# Mutating a minibinder against Ribonuclease 3

The target is Ribonuclease 3 from Coxiellaceae.

Target sequence: MNKFDELMQNLKHQFNDVGLLQMALSHRSVGVNNNERLEFLGDSILGFVITLELYKRYPKAQEGELSQMRASVVNGNVLAQLSVNLGIDANLLVGASEHKRRAQLSILSDALEAVVGAIYLDAGLEKCRCCLLSWYSERIDDLSTLIPKKDAKSRLQEWSQARKLSLPIYEILTSGEAHAKIFTATCCIKGLFHRTEGIGTTRRQAEQTAAMRFLELVEKNE

Starting binder sequence: HGNLTIPELEEIEDKLQEAYNLVFALYKEAPGKDKEKSEDAYDILDIIMEAYSKTYFEIERLKQ

Modelled complex:
């Protein structure tokens, strides 16, 4: 019986090389044999698998909506919560000076990514996809109910109003031929440095795209 | 003559923001109550937003 048997059951993967799992669980505070390289690899695999699943599952979603969905499920808080739910937190290997930080969000999220990297090296990409889909099933299924059905302009107005900021400002430029005009909207809010751009076949579509991109900037990383 | 001053434009900007906030509050409450009221409010919001944005950019032009 391996000391990681319960964890491997929760992960839905029985490791062929348990040394990979042990390394993925080893915070850098334990020494040179730690999870940082596995985290680097796992970050890319996690992003790809989730992006591909969202692409397939929401074929009518625009790129901005897909980006927002992805941000809602691959952020550090979600990854840390998945770590706890899978039992990664209880199996973390940390140095004595880091024991008080075992539950720190960054350590938990990094370990989840490292476990994904370890599964990839142990069993390949398709196994990673199956495991990730199993871990995420409720979260991905709920994205259609979590993504606001309100248009992006209304959502940005709510965001700015909640923070007592000025209204969003849109500058429209038109180009192209009379029968195939292209609208380019620039979105900004007084007092903020962010400026985003959207393109559409109507003024409203261009503004909606610019607003969605603005939301992506201001809602990510707090 | 069509040269509003920066203080006059700033007052217009403030009033447009107040009007937008009023209509937006009605819009937020409409989805569960009255579909026609929600669509009317949304069209009005678009008009106010365009006027607000043009006012802002005229102020910025005059500051240059």
């Amino acid at each position: 019986m391996n000391k990681f048997d319960e964890l491997m059951q929760n992960l839905k993967h029985q490791f062929n090389d348990v040394g990979l799992l042990q390394m993925a669980l080893s915070h850098r505070s334990v020494g040179v044999n730690n999870n940082e390289r596995l985290e680097f690899l796992g970050d890319s695999i996690l992003g790809f698998v989730i992006t591909l699943e969202l692409y397939k599952r929401y074929p009518k979603a625009q790129e901005g909506e897909l980006s927002q969905m992805r941000a809602s499920v691959v952020n550090g808080n979600v990854l840390a919560q998945l770590s706890v739910n899978l039992g990664i937190d209880a199996n973390l290997l940390v140095g004595a000076s880091e024991h008080k930080r075992r539950a720190q969000l960054s350590i938990l999220s990094d370990a989840l990514e490292a476990v994904v990297g370890a599964i990839y090296l142990d069993a390949g990409l398709e196994k990673c996809r199956c495991c990730l889909l199993s871990w995420y099933s409720e979260r991905i299924d709920d994205l259609s109910t979590l993504i606001p059905k309100k248009d992006a302009k209304s959502r940005l107005q709510e965001w700015s109003q909640a923070r007592k900021l000025s209204l969003p400002i849109y500058e429209i430029l038109t180009s192209g031929e009379a029968h195939a005009k292209i609208f380019t909207a620039t979105c900004c809010i007084k007092g903020l440095f962010h400026r985003t751009e959207g393109i559409g076949t109507t003024r409203r579509q261009a503004e909606q795209t610019a607003a969605m991109r603005f939301l992506e900037l201001v809602e990510k990383n707090e | 003559h069509g040269n509003l001053t920066i203080p006059e434009l700033e007052e217009i900007e403030d009033k447009l923001q107040e009007a937008y906030n009023l209509v937006f509050a009605l819009y937020k409450e409409a989805p569960g109550k009255d579909k026609e009221k929600s669509e009317d409010a949304y069209d009005i919001l678009d008009i106010i937003m365009e006027a607000y944005s043009k006012t802002y950019f005229e102020i910025e032009r005059l500051k240059q």

All structures and binding effects described here are computed predictions, not measurements.

## Variant 1: Glu50Leu

Q: What happens when Glu50, in the binder's second helix, becomes leucine?

A: The variant ranks about level with the parent sequence, so the mutation is not kept. Glu50 lies against the target's Arg203 and forms a salt bridge with it, which an uncharged leucine cannot do. No reliable pose emerges for the variant, leaving leucine's contacts unknown and the tie unexplained.

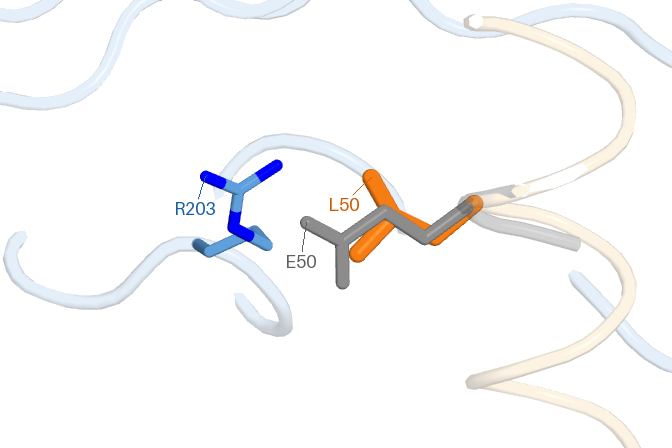
Glu50Leu near target Arg203, with the variant laid onto the earlier pose; close-ups show the old side chain in gray, the new one in orange and target residues in blue. These views use one predicted model apiece and draw its polar contacts as dashes; the text counts only contacts that most of the models share.

## Variant 2: Phe24Leu

Q: How does the binder fare with leucine in place of Phe24, in its first helix?

A: Predicted binding is essentially unchanged, and Phe24 stays. The ring rests on Ser154, Gln157 and Glu158 of a target helix, whereas leucine only grazes Gln157 and Gln161. Binder Tyr42 also loses its contact with target Arg204 and its hydrogen bond to Gln208, and binder Met49 leaves target Leu167. The contacts do not explain why these losses cost so little.

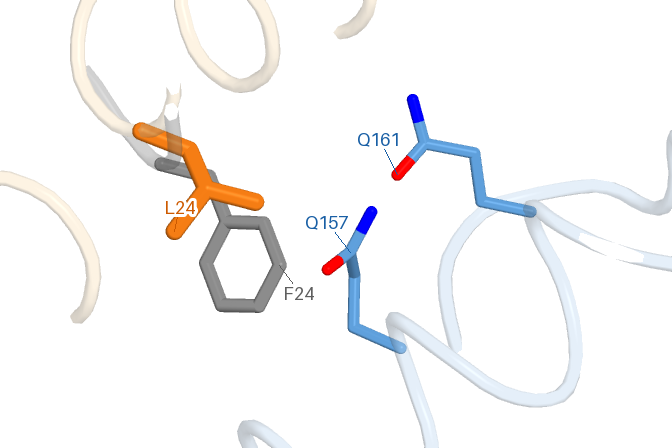
Phe24Leu with target Gln157 and Gln161, the old binder laid onto the new pose.

## Variant 3: Pro31Phe

Q: Pro31 sits in the loop between the binder's helices. What does phenylalanine do there?

A: The variant is predicted to bind far more tightly and becomes the parent sequence. Proline makes no consistent contact, while phenylalanine reaches Pro148, Lys149 and Lys150 in a target loop. A proline ring and the hydrocarbon stems of lysines offer nonpolar surface, so the gain plausibly comes from covering this patch. In addition, binder Phe24 now meets target Gln161, and binder Lys28 meets target Glu158.

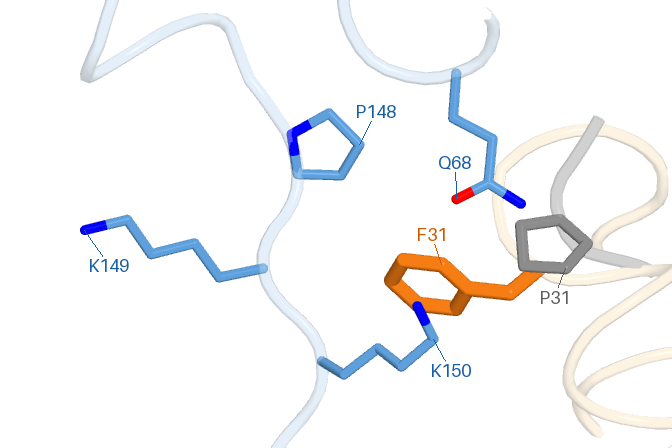
Pro31Phe with target Gln68, Pro148, Lys149 and Lys150, the old binder laid onto the new pose.

## Variant 4: Phe57Tyr

Q: What is the effect of adding a hydroxyl to Phe57, late in the binder's second helix?

A: The modelled interface deteriorates sharply, and the mutation is dropped. Both rings lie against Ile169 and Glu171 on a target strand, so the contacts alone do not account for the difference. One possibility is that the hydroxyl gives up water without finding a hydrogen-bond partner.

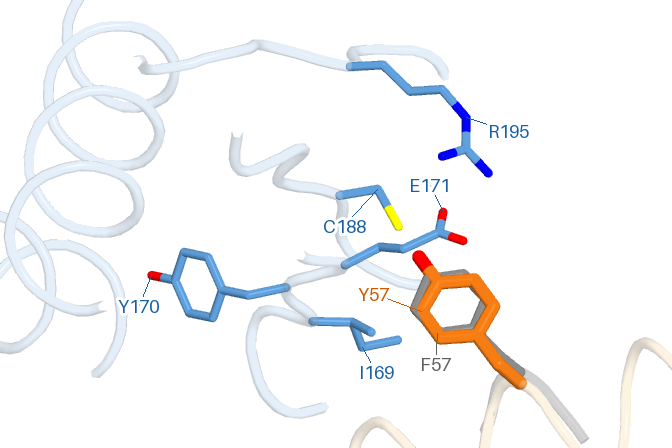
Phe57Tyr with target Ile169, Tyr170, Glu171, Cys188 and Arg195.

## Variant 5: Glu50Tyr

Q: How does tyrosine compare with glutamate at binder position 50?

A: The two rank about the same, and the parent sequence is retained. The salt bridge to target Arg203 gives way to contact between that arginine and the tyrosine ring. Meanwhile, binder Asp46 forms its own salt bridge with Arg203, which may help offset the loss.

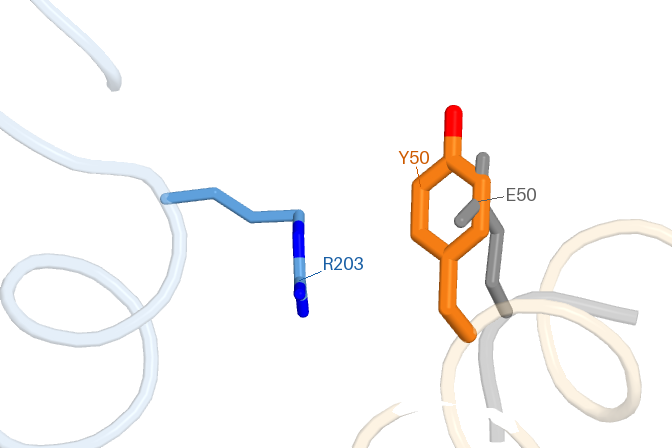
Glu50Tyr with target Arg203.

## Variant 6: Phe24Val

Q: What follows from putting valine at position 24 of the binder's first helix?

A: This variant is predicted to bind much more weakly and is set aside. In the parent sequence, Phe24 spans target Ser154, Gln157, Glu158 and Gln161. The variant cannot be placed with confidence, so any explanation is tentative. Valine is shorter than the leucine tolerated in the starting binder, and its branching next to the backbone suits helices less well. Either difference could matter.

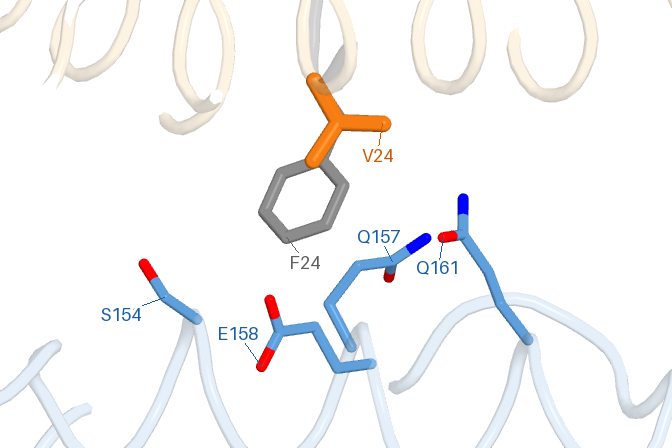
Phe24Val with target Ser154, Gln157, Glu158 and Gln161, the variant laid onto the earlier pose.

## Variant 7: Asp43Glu

Q: Asp43 lies in the binder's second helix. What if it grows by one carbon and keeps its charge?

A: The variant ranks far lower, so aspartate remains. Asp43 forms a salt bridge with target Arg204, but glutamate makes only marginal contact with that arginine. The longer side chain probably carries its carboxylate out of position, suggesting that reach matters here as well as charge.

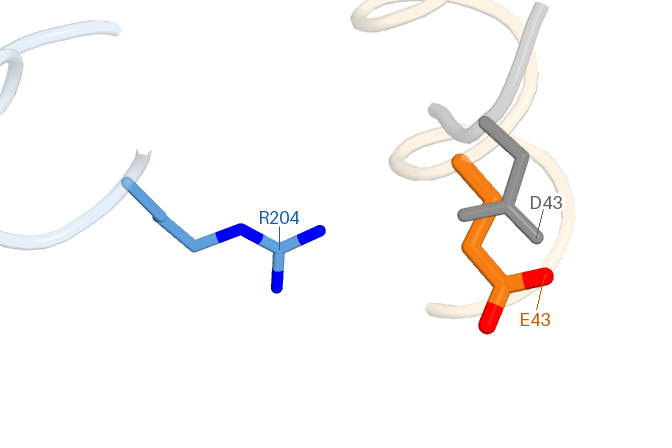
Asp43Glu with target Arg204.

## Variant 8: Lys28Asn

Q: What does asparagine do in place of Lys28, near the end of the binder's first helix?

A: The modelled interface improves, and Lys28Asn joins Pro31Phe in the parent sequence. Both residues hydrogen-bond to target Gln68 through their backbone. Lysine also leans on target Glu158, whereas asparagine trades that contact for a hydrogen bond to target Lys150. A neutral amide can accept a bond from a lysine that another positive side chain would repel, which may explain the gain.

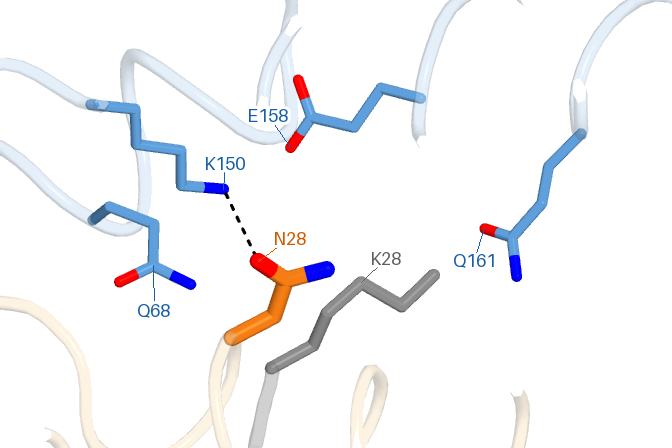
Lys28Asn with target Gln68, Lys150, Glu158 and Gln161.

## Variant 9: Phe31Lys

Q: How does the binder respond when Phe31, in its loop, becomes lysine?

A: Predicted binding is far weaker, and Phe31 is kept. In this parent sequence the ring contacts target Gln68, Pro148, Lys149 and Lys150, but lysine merely brushes Asp151. Binder Asn28 also loses its hydrogen bond to target Lys150. The likely causes are the loss of a broad nonpolar face and the arrival of a positive charge near two target lysines.

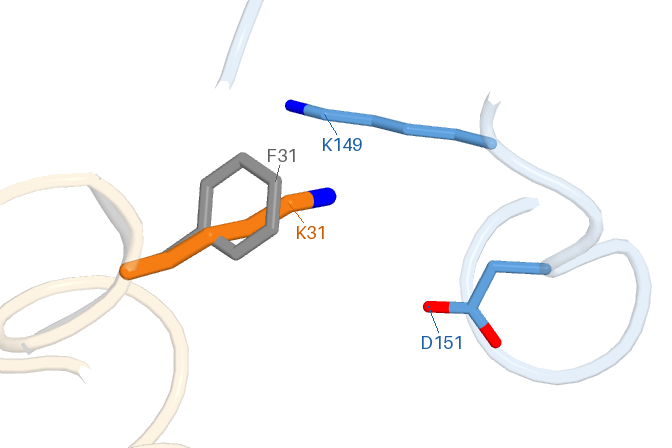
Phe31Lys with target Lys149 and Asp151, the old binder laid onto the new pose.

## Variant 10: Ser53Lys

Q: What results from exchanging Ser53, in the binder's second helix, for lysine?

A: The variant ranks lower and is not carried forward. Serine hydrogen-bonds to the backbone of target Tyr170. Lysine also makes such a bond and adds contact with Ile169, but two salt bridges disappear: binder Asp43 to target Arg204, and binder Asp46 to target Lys153.

In the first helix, binder Gln17 gains a hydrogen bond to the backbone of target Leu165, while binder Asn21 still touches target Gln161 but no longer hydrogen-bonds to it. These scattered changes suggest that the longer side chain shifts how the binder sits.

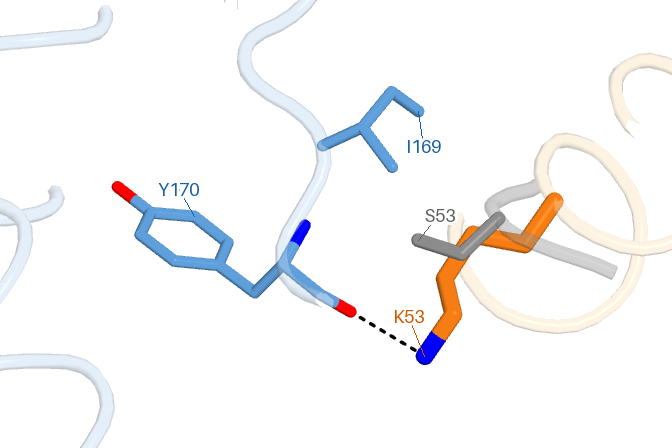
Ser53Lys with target Ile169 and Tyr170.

## Variant 11: Ser53Met

Q: And what about methionine at the same binder position?

A: The modelled interface deteriorates greatly, so Ser53 stays. Methionine lies against target Ile169 and Tyr170 but gives up the hydrogen bond to the Tyr170 backbone, and binder Met49 loses touch with Tyr170. An unfavorable approach between binder Asp46 and target Glu207 also disappears, evidently without making up the difference.

Both long replacements may crowd this site. Lysine at least preserves a hydrogen bond, which could be why it costs less.

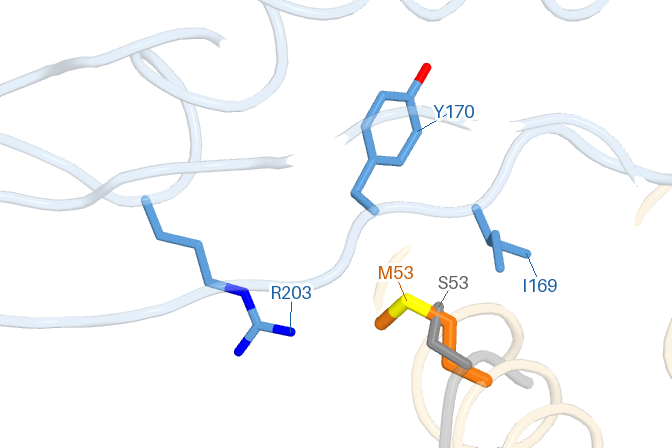
Ser53Met with target Ile169, Tyr170 and Arg203.

## Variant 12: Gln17Met

Q: How does methionine perform in place of Gln17, midway along the binder's first helix?

A: The ranking hardly moves, and the parent sequence stands. Both side chains rest against target Leu167, while the variant loses the salt bridge between binder Glu13 and target Lys190. Glutamine's hydrocarbon stem may already serve the leucine well enough, or a small nonpolar gain may cancel the lost bridge.

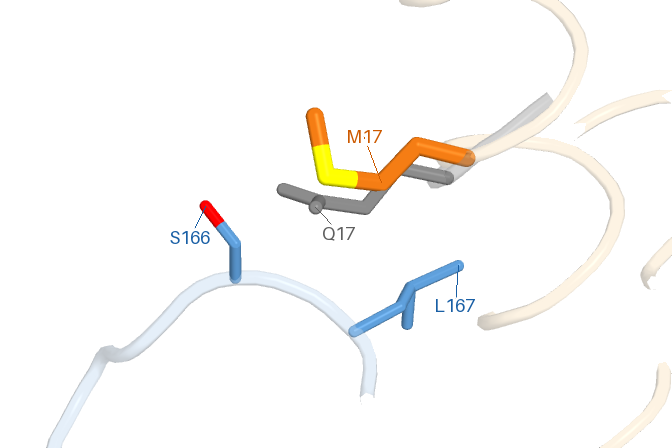
Gln17Met with target Ser166 and Leu167.

## Variant 13: Glu50Met

Q: What changes when binder Glu50 becomes methionine?

A: The variant is predicted to bind about as tightly as the parent sequence, and glutamate is retained. Methionine keeps the contact with target Arg203 without the salt bridge, and binder Asp46 gains packing against target Arg204. Leucine, tyrosine and methionine all tie with glutamate, implying that the charge at position 50 is dispensable.

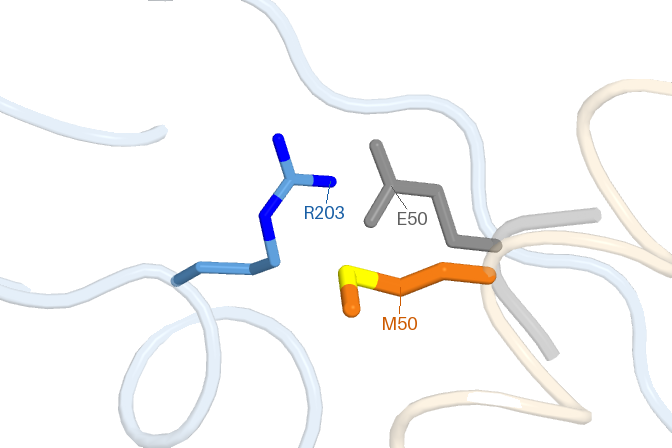
Glu50Met with target Arg203.

## Variant 14: Lys33Leu

Q: What does leucine bring to position 33 of the binder's loop, in place of lysine?

A: The modelled interface is neither better nor worse to any clear degree, so the mutation is left out. Lysine lies against target Ala71, which the shorter leucine only skims. That contact appears to contribute little.

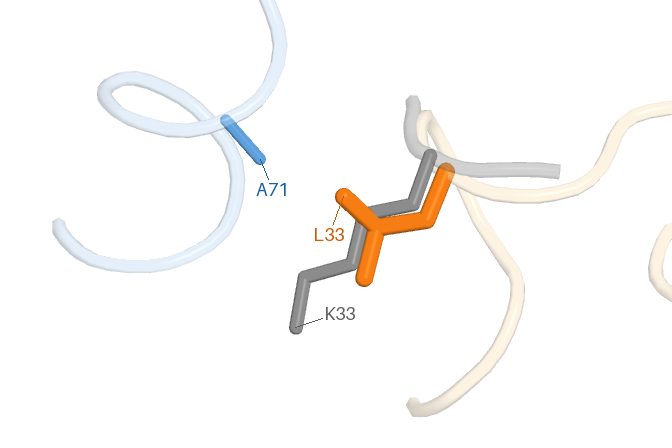
Lys33Leu with target Ala71.

## Variant 15: Met49Ser

Q: How does the binder fare when Met49, in its second helix, becomes serine?

A: The variant ranks higher, and the mutation is kept. Methionine rests on target Leu167 and Tyr170, whereas serine has only faint contact with Pro168 and Tyr170. Elsewhere, binder Tyr27 gains contact with target Lys150. The local contacts do not explain the improvement, though removing bulk may let the binder settle closer to the target loop that carries Lys150.

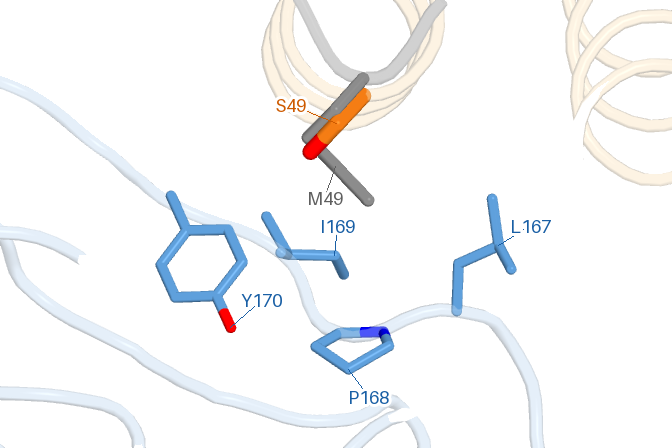
Met49Ser with target Leu167, Pro168, Ile169 and Tyr170.

## The resulting design

The best design combines Lys28Asn, Pro31Phe and Met49Ser. It ranks far above the starting binder, and its interface is predicted with confidence.

Final binder sequence: HGNLTIPELEEIEDKLQEAYNLVFALYNEAFGKDKEKSEDAYDILDIISEAYSKTYFEIERLKQ

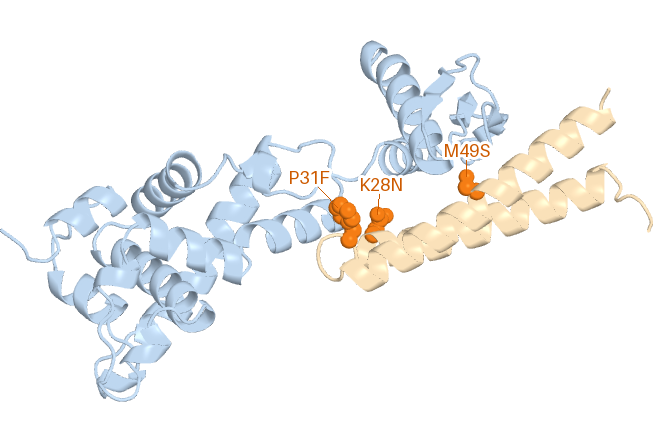
The whole final complex, with the target in pale blue, the binder in pale orange and the side chains that differ from the start as orange spheres.

## What this target wants

At the target's Pro148–Lys150 loop, the predictions favor phenylalanine at binder position 31, well ahead of proline or lysine, and asparagine at 28 to bond with Lys150. Against the target helix bearing Ser154, Gln157 and Glu158, they favor a sizeable nonpolar residue at 24, where phenylalanine and leucine tie in the starting binder.

Along the target's Ile169–Glu171 strand, the preferred binder residues are serine at 49, serine at 53 to bond with the Tyr170 backbone, and phenylalanine at 57. Target Arg204 is better served by aspartate than glutamate at binder position 43.

Binder Glu13, Tyr20, Asn21, Tyr27, Tyr42, Asp46, Tyr52 and Tyr56 also contact the target, but their preferences are untested. Positions 17, 33 and 50 tolerate the replacements tried.

The predictions argue against valine at 24, lysine at 31, glutamate at 43, long side chains at 53 and tyrosine at 57.